Biochemist: The target is an ImmA/IrrE family metallo-endopeptidase from a Clostridiaceae bacterium: MYERLLSEAEDNDLEVICQPLKGKIKGLYCDKVIVINSNLPTTAEKTCVLAEELGHYYTSCGNIIDTTDTSNRKQEVKARRWAAKRLVPLKSIISAFKASCRNMCEVAEYIGVTEEFLRQAFETYSHIYGIFKEYGRYVIYFDPPGVFEWRENG

The starting design is a 64-residue minibinder: MSFKKKMTMREYAYAFHEIVQELRKNHPDMSKKEIMKEVKKQMKEANPYYELKFSLWEDDKDDQ

Predicted structure:
């Protein structure tokens, strides 16, 4: 997953730099450069940060002149929504169910994201779809998080 | 819930959600395992035409 995101960044002429960042900053995006904090302890954390910064690249609406907190929040929501769909597609949630994952920690490990990112992705999906989303013979619930399989008794 | 006919997938999904929410509200001490067992029981009684296989990934109160 992380390597695919790096290749995607390069295909868009984005430079990805790993270096220390201050003030608990995990990553930055500016002028076709993505910076990932080299102090992030896991590949899953780096993957989540890279996906969010790519989200900023893809969801930018041109130059942003408005520096208000509201405008910045809308951009962050758009980028997070993109990253959630990219790292936690509905198909991957079904795969985690089929793998017999028992809790959000195991689901996050199975998918290759942080548990915090996974919970944010479910919250994002609840705003998009509501209580649940049908996916073939499966139903994905967003709060509480879960899946059931629709099967007819013989 | 007292359906006498075969439910649609959406009707089943809403019924499932309502049972889980009612259990969480009225029985806050139930573990995830107990909730799953009771949901299976109630869904089978309400709609015996479908086999229920599911996972709930919320945190278990006994594990916290």
């Amino acid at each position: 997953m992380y390597e695919r995101l790096l290749s995607e960044a390069e295909d868009n002429d984005l430079e990805v730099i790993c270096q220390p960042l201050k003030g608990k900053i995990k990553g930055l995006y500016c002028d076709k450069v993505i910076v990932i904090n080299s102090n992030l302890p896991t590949t899953a954390e780096k993957t989540c940060v890279l996906a969010e910064e790519l989200g900023h690249y893809y969801t930018s609406c041109g130059n942003i002149i408005d520096t208000t907190d509201t405008s910045n929040r809308k951009q962050e929501v758009k980028a997070r929504r993109w990253a959630a769909k990219r790292l936690v597609p509905l198909k991957s949630i079904i795969s985690a169910f089929k793998a017999s994952c028992r809790n959000m920690c195991e689901v996050a490990e199975y998918i290759g994201v942080t548990e915090e990112f996974l919970r944010q992705a479910f919250e994002t999906y609840s705003h998009i779809y509501g209580i649940f989303k049908e996916y073939g013979r499966y139903v994905i619930y967003f709060d509480p998080p879960g899946v059931f399989e629709w099967r007819e008794n013989g | 819930m007292s359906f006498k006919k075969k439910m649609t997938m959406r009707e089943y999904a809403y019924a499932f959600h309502e049972i889980v929410q009612e259990l969480r509200k009225n029985h806050p001490d139930m573990s995830k395992k107990e909730i799953m067992k009771e949901v299976k029981k109630q869904m089978k009684e309400a709609n015996p035409y479908y086999e229920l296989k599911f996972s709930l990934w919320e945190d278990d109160k006994d594990d916290q």

How does it sit?

Structural biologist: All structures and outcomes here are computed predictions, not measurements. The binder's first helix lies across a target sheet that includes Phe132, Tyr141, Phe148 and Trp150. Its strand pairs with the target's Val147 to Arg151, and the following loop sets binder Trp57 among the target's Phe97, Met104, Val107 and Phe122. Each step modifies the best design so far, the template.

Biochemist: Take Arg10→His in the binder's first helix. The arginine rests on target Phe132 and Glu134, forming a salt bridge with the latter.

Structural biologist: The swap is predicted to be tolerated, and the template stays. Histidine keeps Phe132 but loses Glu134, suggesting that the salt bridge is dispensable.

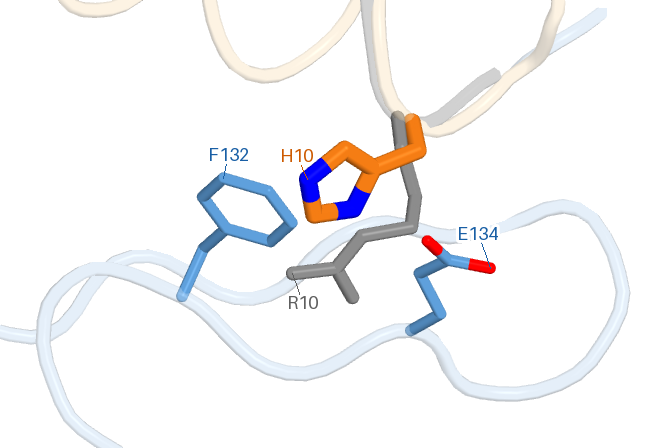
Arg10→His beside target Phe132 and Glu134, with the old side chain gray, the new one orange and target residues blue. In every panel, a dashed line is a polar contact in that particular model; the discussion ignores those that don't recur across predictions.

Biochemist: And Tyr49→Leu? That loop residue makes a backbone hydrogen bond with target Asn153.

Structural biologist: Predicted affinity is about the same, so tyrosine remains. Leucine makes the same bond, which needs no particular side chain.

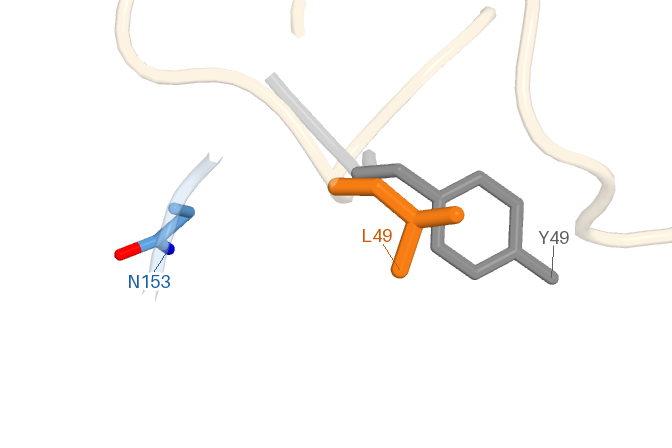
Tyr49→Leu beside target Asn153.

Biochemist: In the second helix, Lys32 hydrogen-bonds to the backbone of target Arg102. What does Lys32→Asp do?

Structural biologist: It is expected to reduce affinity and is dropped. Aspartate finds no steady partner, probably because a short carboxylate cannot replace a long hydrogen-bond donor. Other contacts shift too: binder Arg24 gains a salt bridge to target Asp143, while binder Asp59 loses one to Arg119.

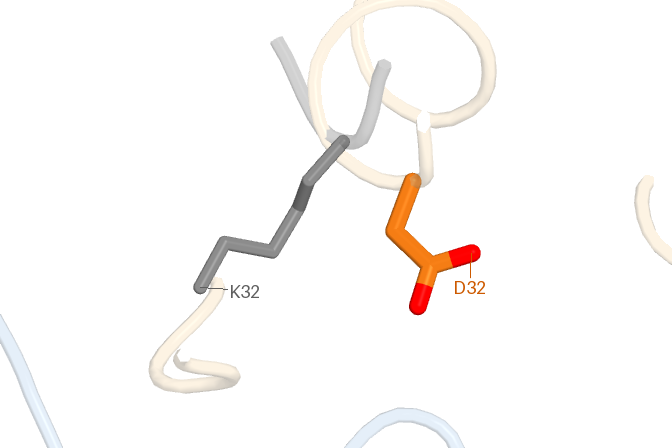
Lys32→Asp, with the old binder overlaid on the new pose and no target residue near enough to draw.

Biochemist: What about Met9→Ile/Ile35→Val? Met9 touches target Glu134, Arg137, Val139 and Trp150; Ile35 has no lasting target contact.

Structural biologist: The pair outperforms in silico and becomes the template. Ile9 keeps all but Arg137, and Val35 stays off the interface. A stiffer hydrophobic side chain may suit the patch by Trp150, but neither swap can be credited alone.

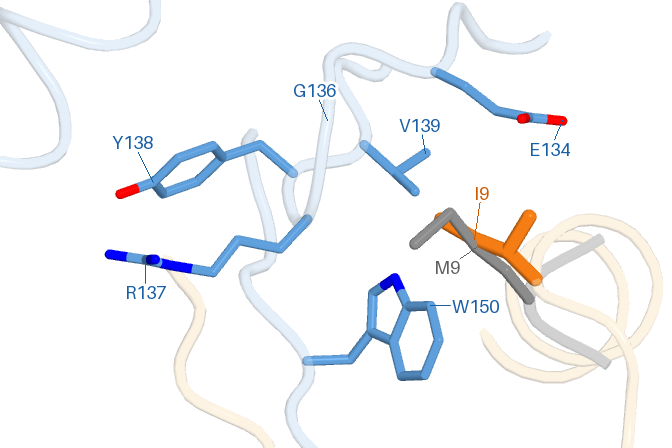
Met9→Ile near target Glu134, Arg137, Val139 and Trp150.

Biochemist: Consider Arg10→Leu/Ser55→Asn. Arg10 meets Phe132 and Glu134; Ser55, in the strand, lies against target Phe97 and pairs with Val147's backbone.

Structural biologist: Predicted affinity is much lower, and both are discarded. No reliable pose emerges. Since histidine is tolerated at 10, I suspect asparagine fits the strand poorly, though leucine could contribute.

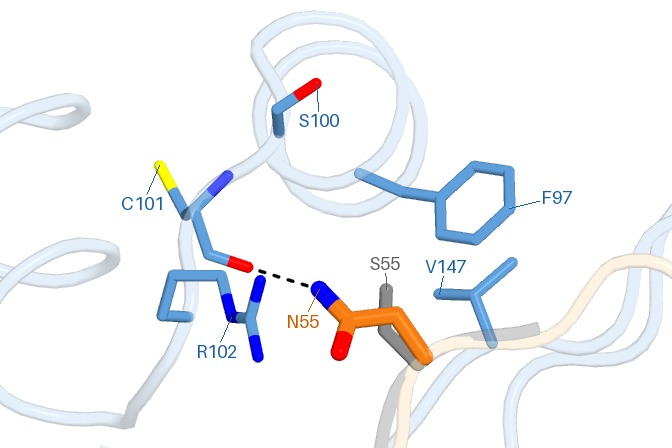
Ser55→Asn near target Phe97, Cys101 and Val147.

Biochemist: How about Phe54→Ile/Ser55→Tyr? Phe54 leans on target Phe148, next to that same serine.

Structural biologist: This is predicted to be severely damaging, so the template stands. The binder cannot be placed with confidence. Tyrosine may crowd Phe97, or isoleucine may cover Phe148 poorly; the two cannot be separated.

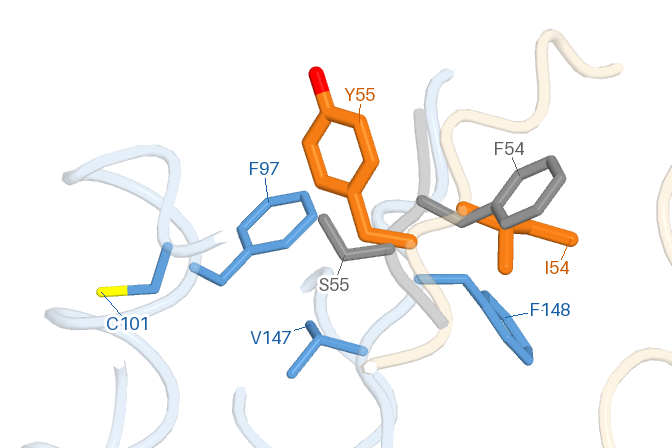
Phe54→Ile/Ser55→Tyr near target Phe97, Val147 and Phe148.

Biochemist: Now Tyr49→Phe/Trp57→Phe. Tyr49 has its backbone bond to Asn153, while Trp57 fills its largely hydrophobic pocket and hydrogen-bonds to target Cys101's backbone.

Structural biologist: The modelled interaction gets weaker, and neither is kept. Phe49 retains its bond. Phe57 stays in the pocket but loses Ile93, Ala96, Arg102 and the Cys101 bond. With position 49 accepting leucine, the likelier cause is the smaller ring at 57, which lacks tryptophan's NH donor.

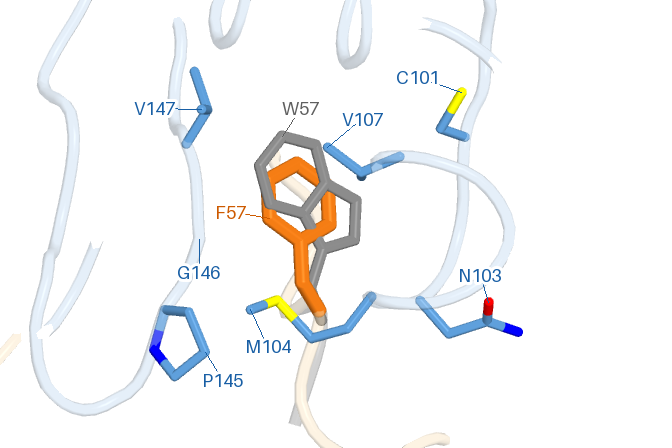
Trp57→Phe among target Cys101, Met104, Val107 and Pro145.

Biochemist: Phe16, in the first helix, sits against target Tyr141 and Phe148. What follows from Phe16→Leu?

Structural biologist: It is expected to enhance affinity and joins the template. Leucine touches the same rings, and binder Arg10 adds packing against Glu134. Perhaps the smaller side chain seats the helix better, though the contacts hardly explain the gain.

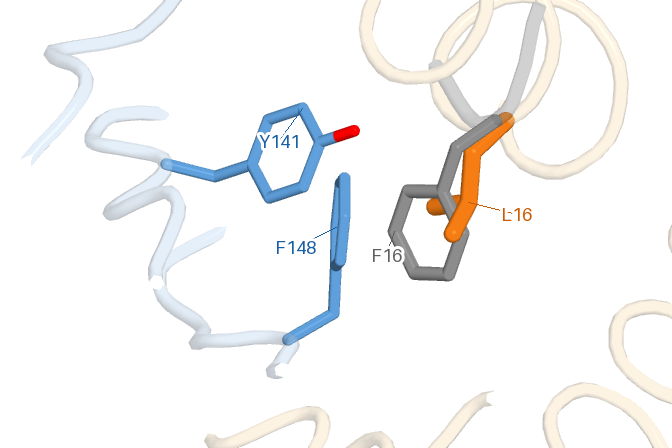
Phe16→Leu beside target Tyr141 and Phe148.

Biochemist: And Ser55→Thr, where serine meets Phe97 and Val147?

Structural biologist: Predicted affinity barely moves, so serine stays. Threonine preserves both contacts, presumably because it is still small and suits a strand.

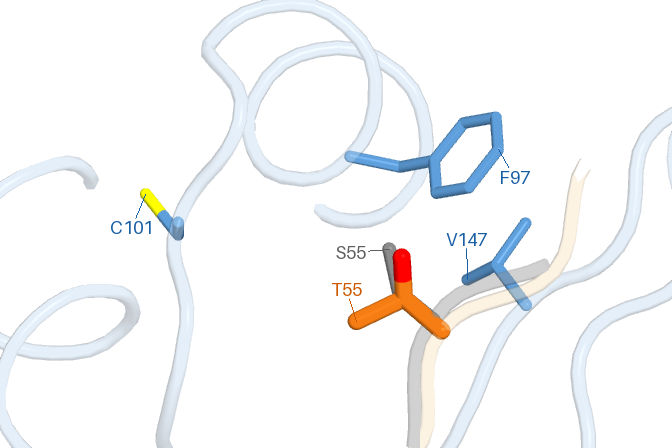
Ser55→Thr near target Phe97, Cys101 and Val147.

Biochemist: What about Trp57→Ile, replacing the ring that reaches target Ile93, Phe122 and Cys101?

Structural biologist: It underperforms drastically in silico and is set aside. No convincing pose remains. Hydrophobicity alone seems insufficient: isoleucine offers neither the broad ring nor the hydrogen bond.

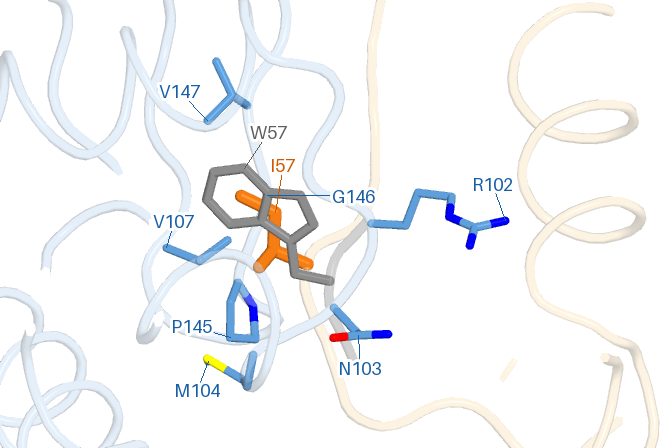
Trp57→Ile among target Met104, Val107 and Pro145.

Biochemist: Take Ala13→Pro/Phe54→Gln. Ala13 nestles against target Phe132, Val139 and Phe148, its backbone bonded to Tyr141; Phe54 touches Phe148.

Structural biologist: The modelled interaction gets far weaker, leaving the template unchanged. Pro13 holds only Phe132, and binder Ile9 and Arg10 lose packing, as might happen if proline distorts the helix. Gln54 still reaches Phe148, but its polar amide may share the blame.

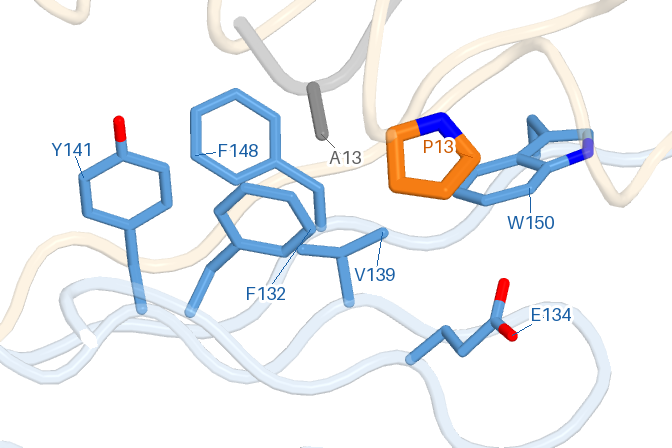
Ala13→Pro near target Phe132, Val139, Tyr141 and Phe148.

Biochemist: And Phe54→Pro alone, at that contact with Phe148?

Structural biologist: It is expected to reduce affinity sharply and is not adopted. There is no dependable pose. Proline removes the aromatic ring and a backbone NH, and probably bends the strand that pairs with the target.

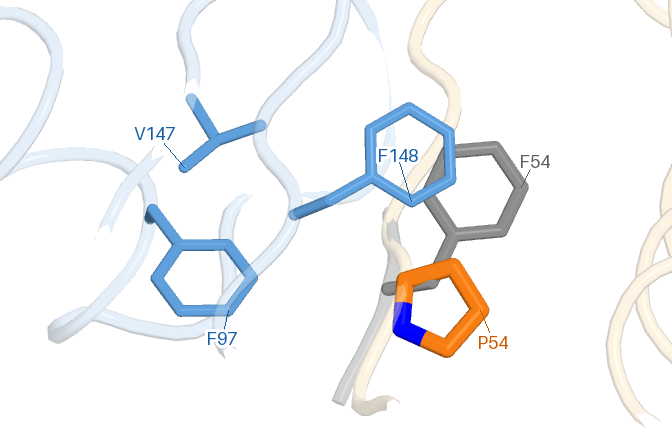
Phe54→Pro near target Phe97, Val147 and Phe148.

Biochemist: Tyr12, in the first helix, lies on target Phe148 and Trp150. How does Tyr12→Phe fare?

Structural biologist: It performs about equally in silico, and tyrosine is retained. Phenylalanine touches both residues, so the hydroxyl appears to add little.

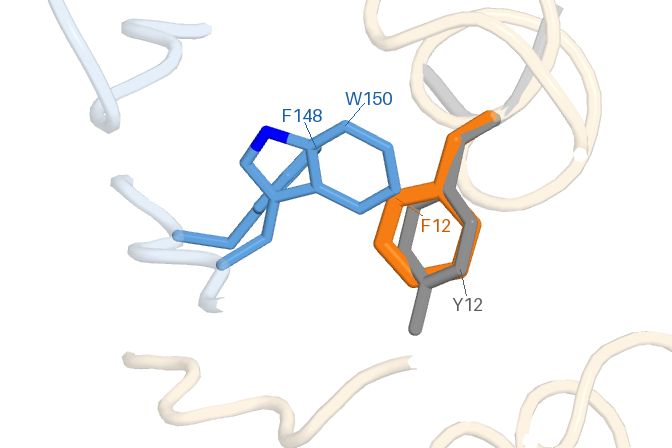
Tyr12→Phe beside target Phe148 and Trp150.

Biochemist: What of Lys6→Ile/Phe54→Tyr? Lys6, in a loop, forms a salt bridge with target Glu152, and Phe54 rests on Phe148.

Structural biologist: Together they are predicted to be highly damaging, and neither carries forward. Ile6 makes no stable contact, while Tyr54 still meets Phe148. The lost charge pair, an awkwardly placed hydroxyl or both could be responsible.

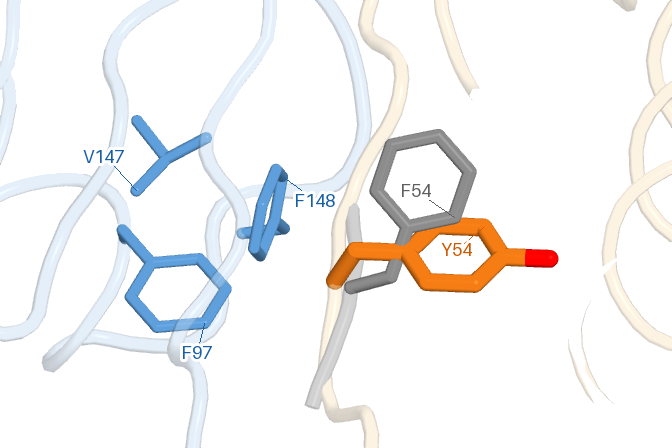
Phe54→Tyr near target Phe97, Val147 and Phe148.

Biochemist: Consider Ile9→Thr/Gln21→Asn. Ile9 contacts target Glu134, Val139 and Trp150; Gln21, further along the helix, only grazes Asp143 and Pro144.

Structural biologist: Predicted affinity is far lower, so the template holds. Thr9 keeps Glu134 and hydrogen-bonds to Trp150 but loses Val139, and Asn21 falls out of contact. Binder Arg10 and Tyr14 also lose packing. Position 9 may need a nonpolar group, though both new residues are also poor helix formers.

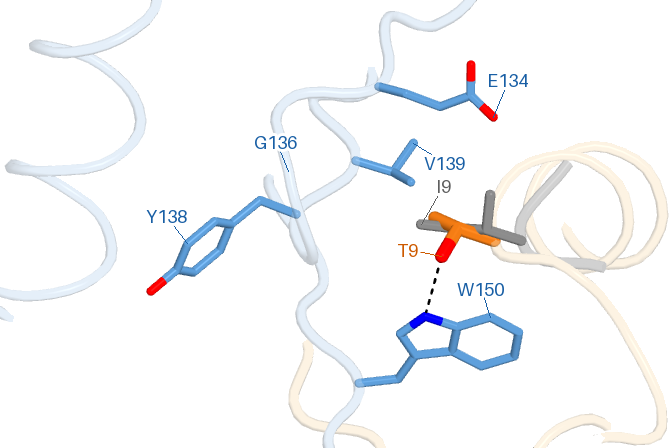
Ile9→Thr near target Glu134, Val139 and Trp150.

Biochemist: In the strand, Leu52 touches target Phe148. What does Leu52→Ile do?

Structural biologist: It is predicted to be advantageous and enters the template. Isoleucine reaches Trp150 as well as Phe148, although binder Ile9 loses Val139. The wider aromatic contact and the strand preference of a β-branched residue may both help.

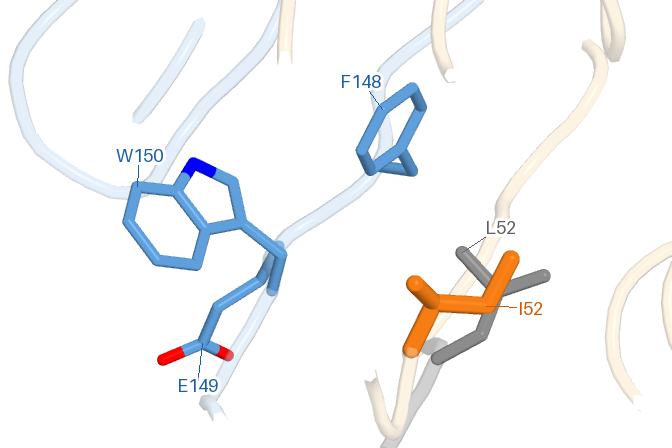
Leu52→Ile beside target Phe148, Glu149 and Trp150.

Biochemist: Which design is best overall?

Structural biologist: The one carrying Met9→Ile/Phe16→Leu/Ile35→Val/Leu52→Ile. It greatly outperforms the start in silico, with a confidently predicted interface. Its sequence is: MSFKKKMTIREYAYALHEIVQELRKNHPDMSKKEVMKEVKKQMKEANPYYEIKFSLWEDDKDDQ

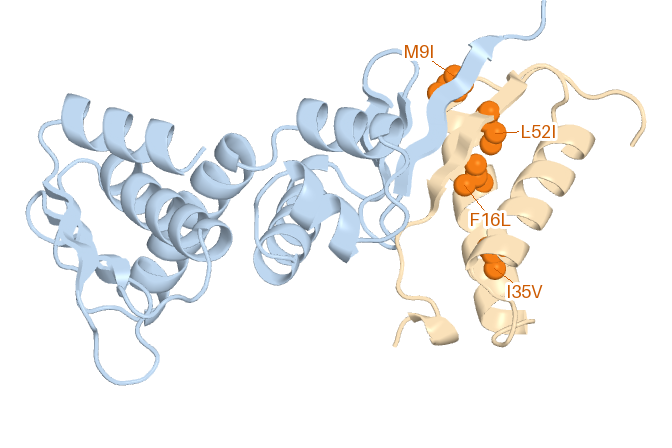
The final complex, with the target pale blue, the binder pale orange and side chains that differ from the start as orange spheres.

Biochemist: So what does this target want from a binder?

Structural biologist: The predictions favor tryptophan at binder position 57, filling the pocket and bonding to target Cys101, preceded by a regular strand paired with the target's sheet. That strand does best with isoleucine at 52, phenylalanine at 54 and a small serine or threonine at 55. Phe54 looks worth keeping, although only proline is tried there alone.

On the helix, they favor nonpolar packing against the target's aromatic face: leucine at 16, tyrosine or phenylalanine at 12 and, on evidence from paired swaps, isoleucine at 9 and alanine at 13. Lysine is preferred to aspartate at 32, and Lys6 may matter opposite target Glu152. Positions 10 and 49 allow some freedom. The predictions argue against shrinking Trp57, putting proline in the strand and, less certainly, placing proline in the helix, bulk at 55 or a polar group at 9.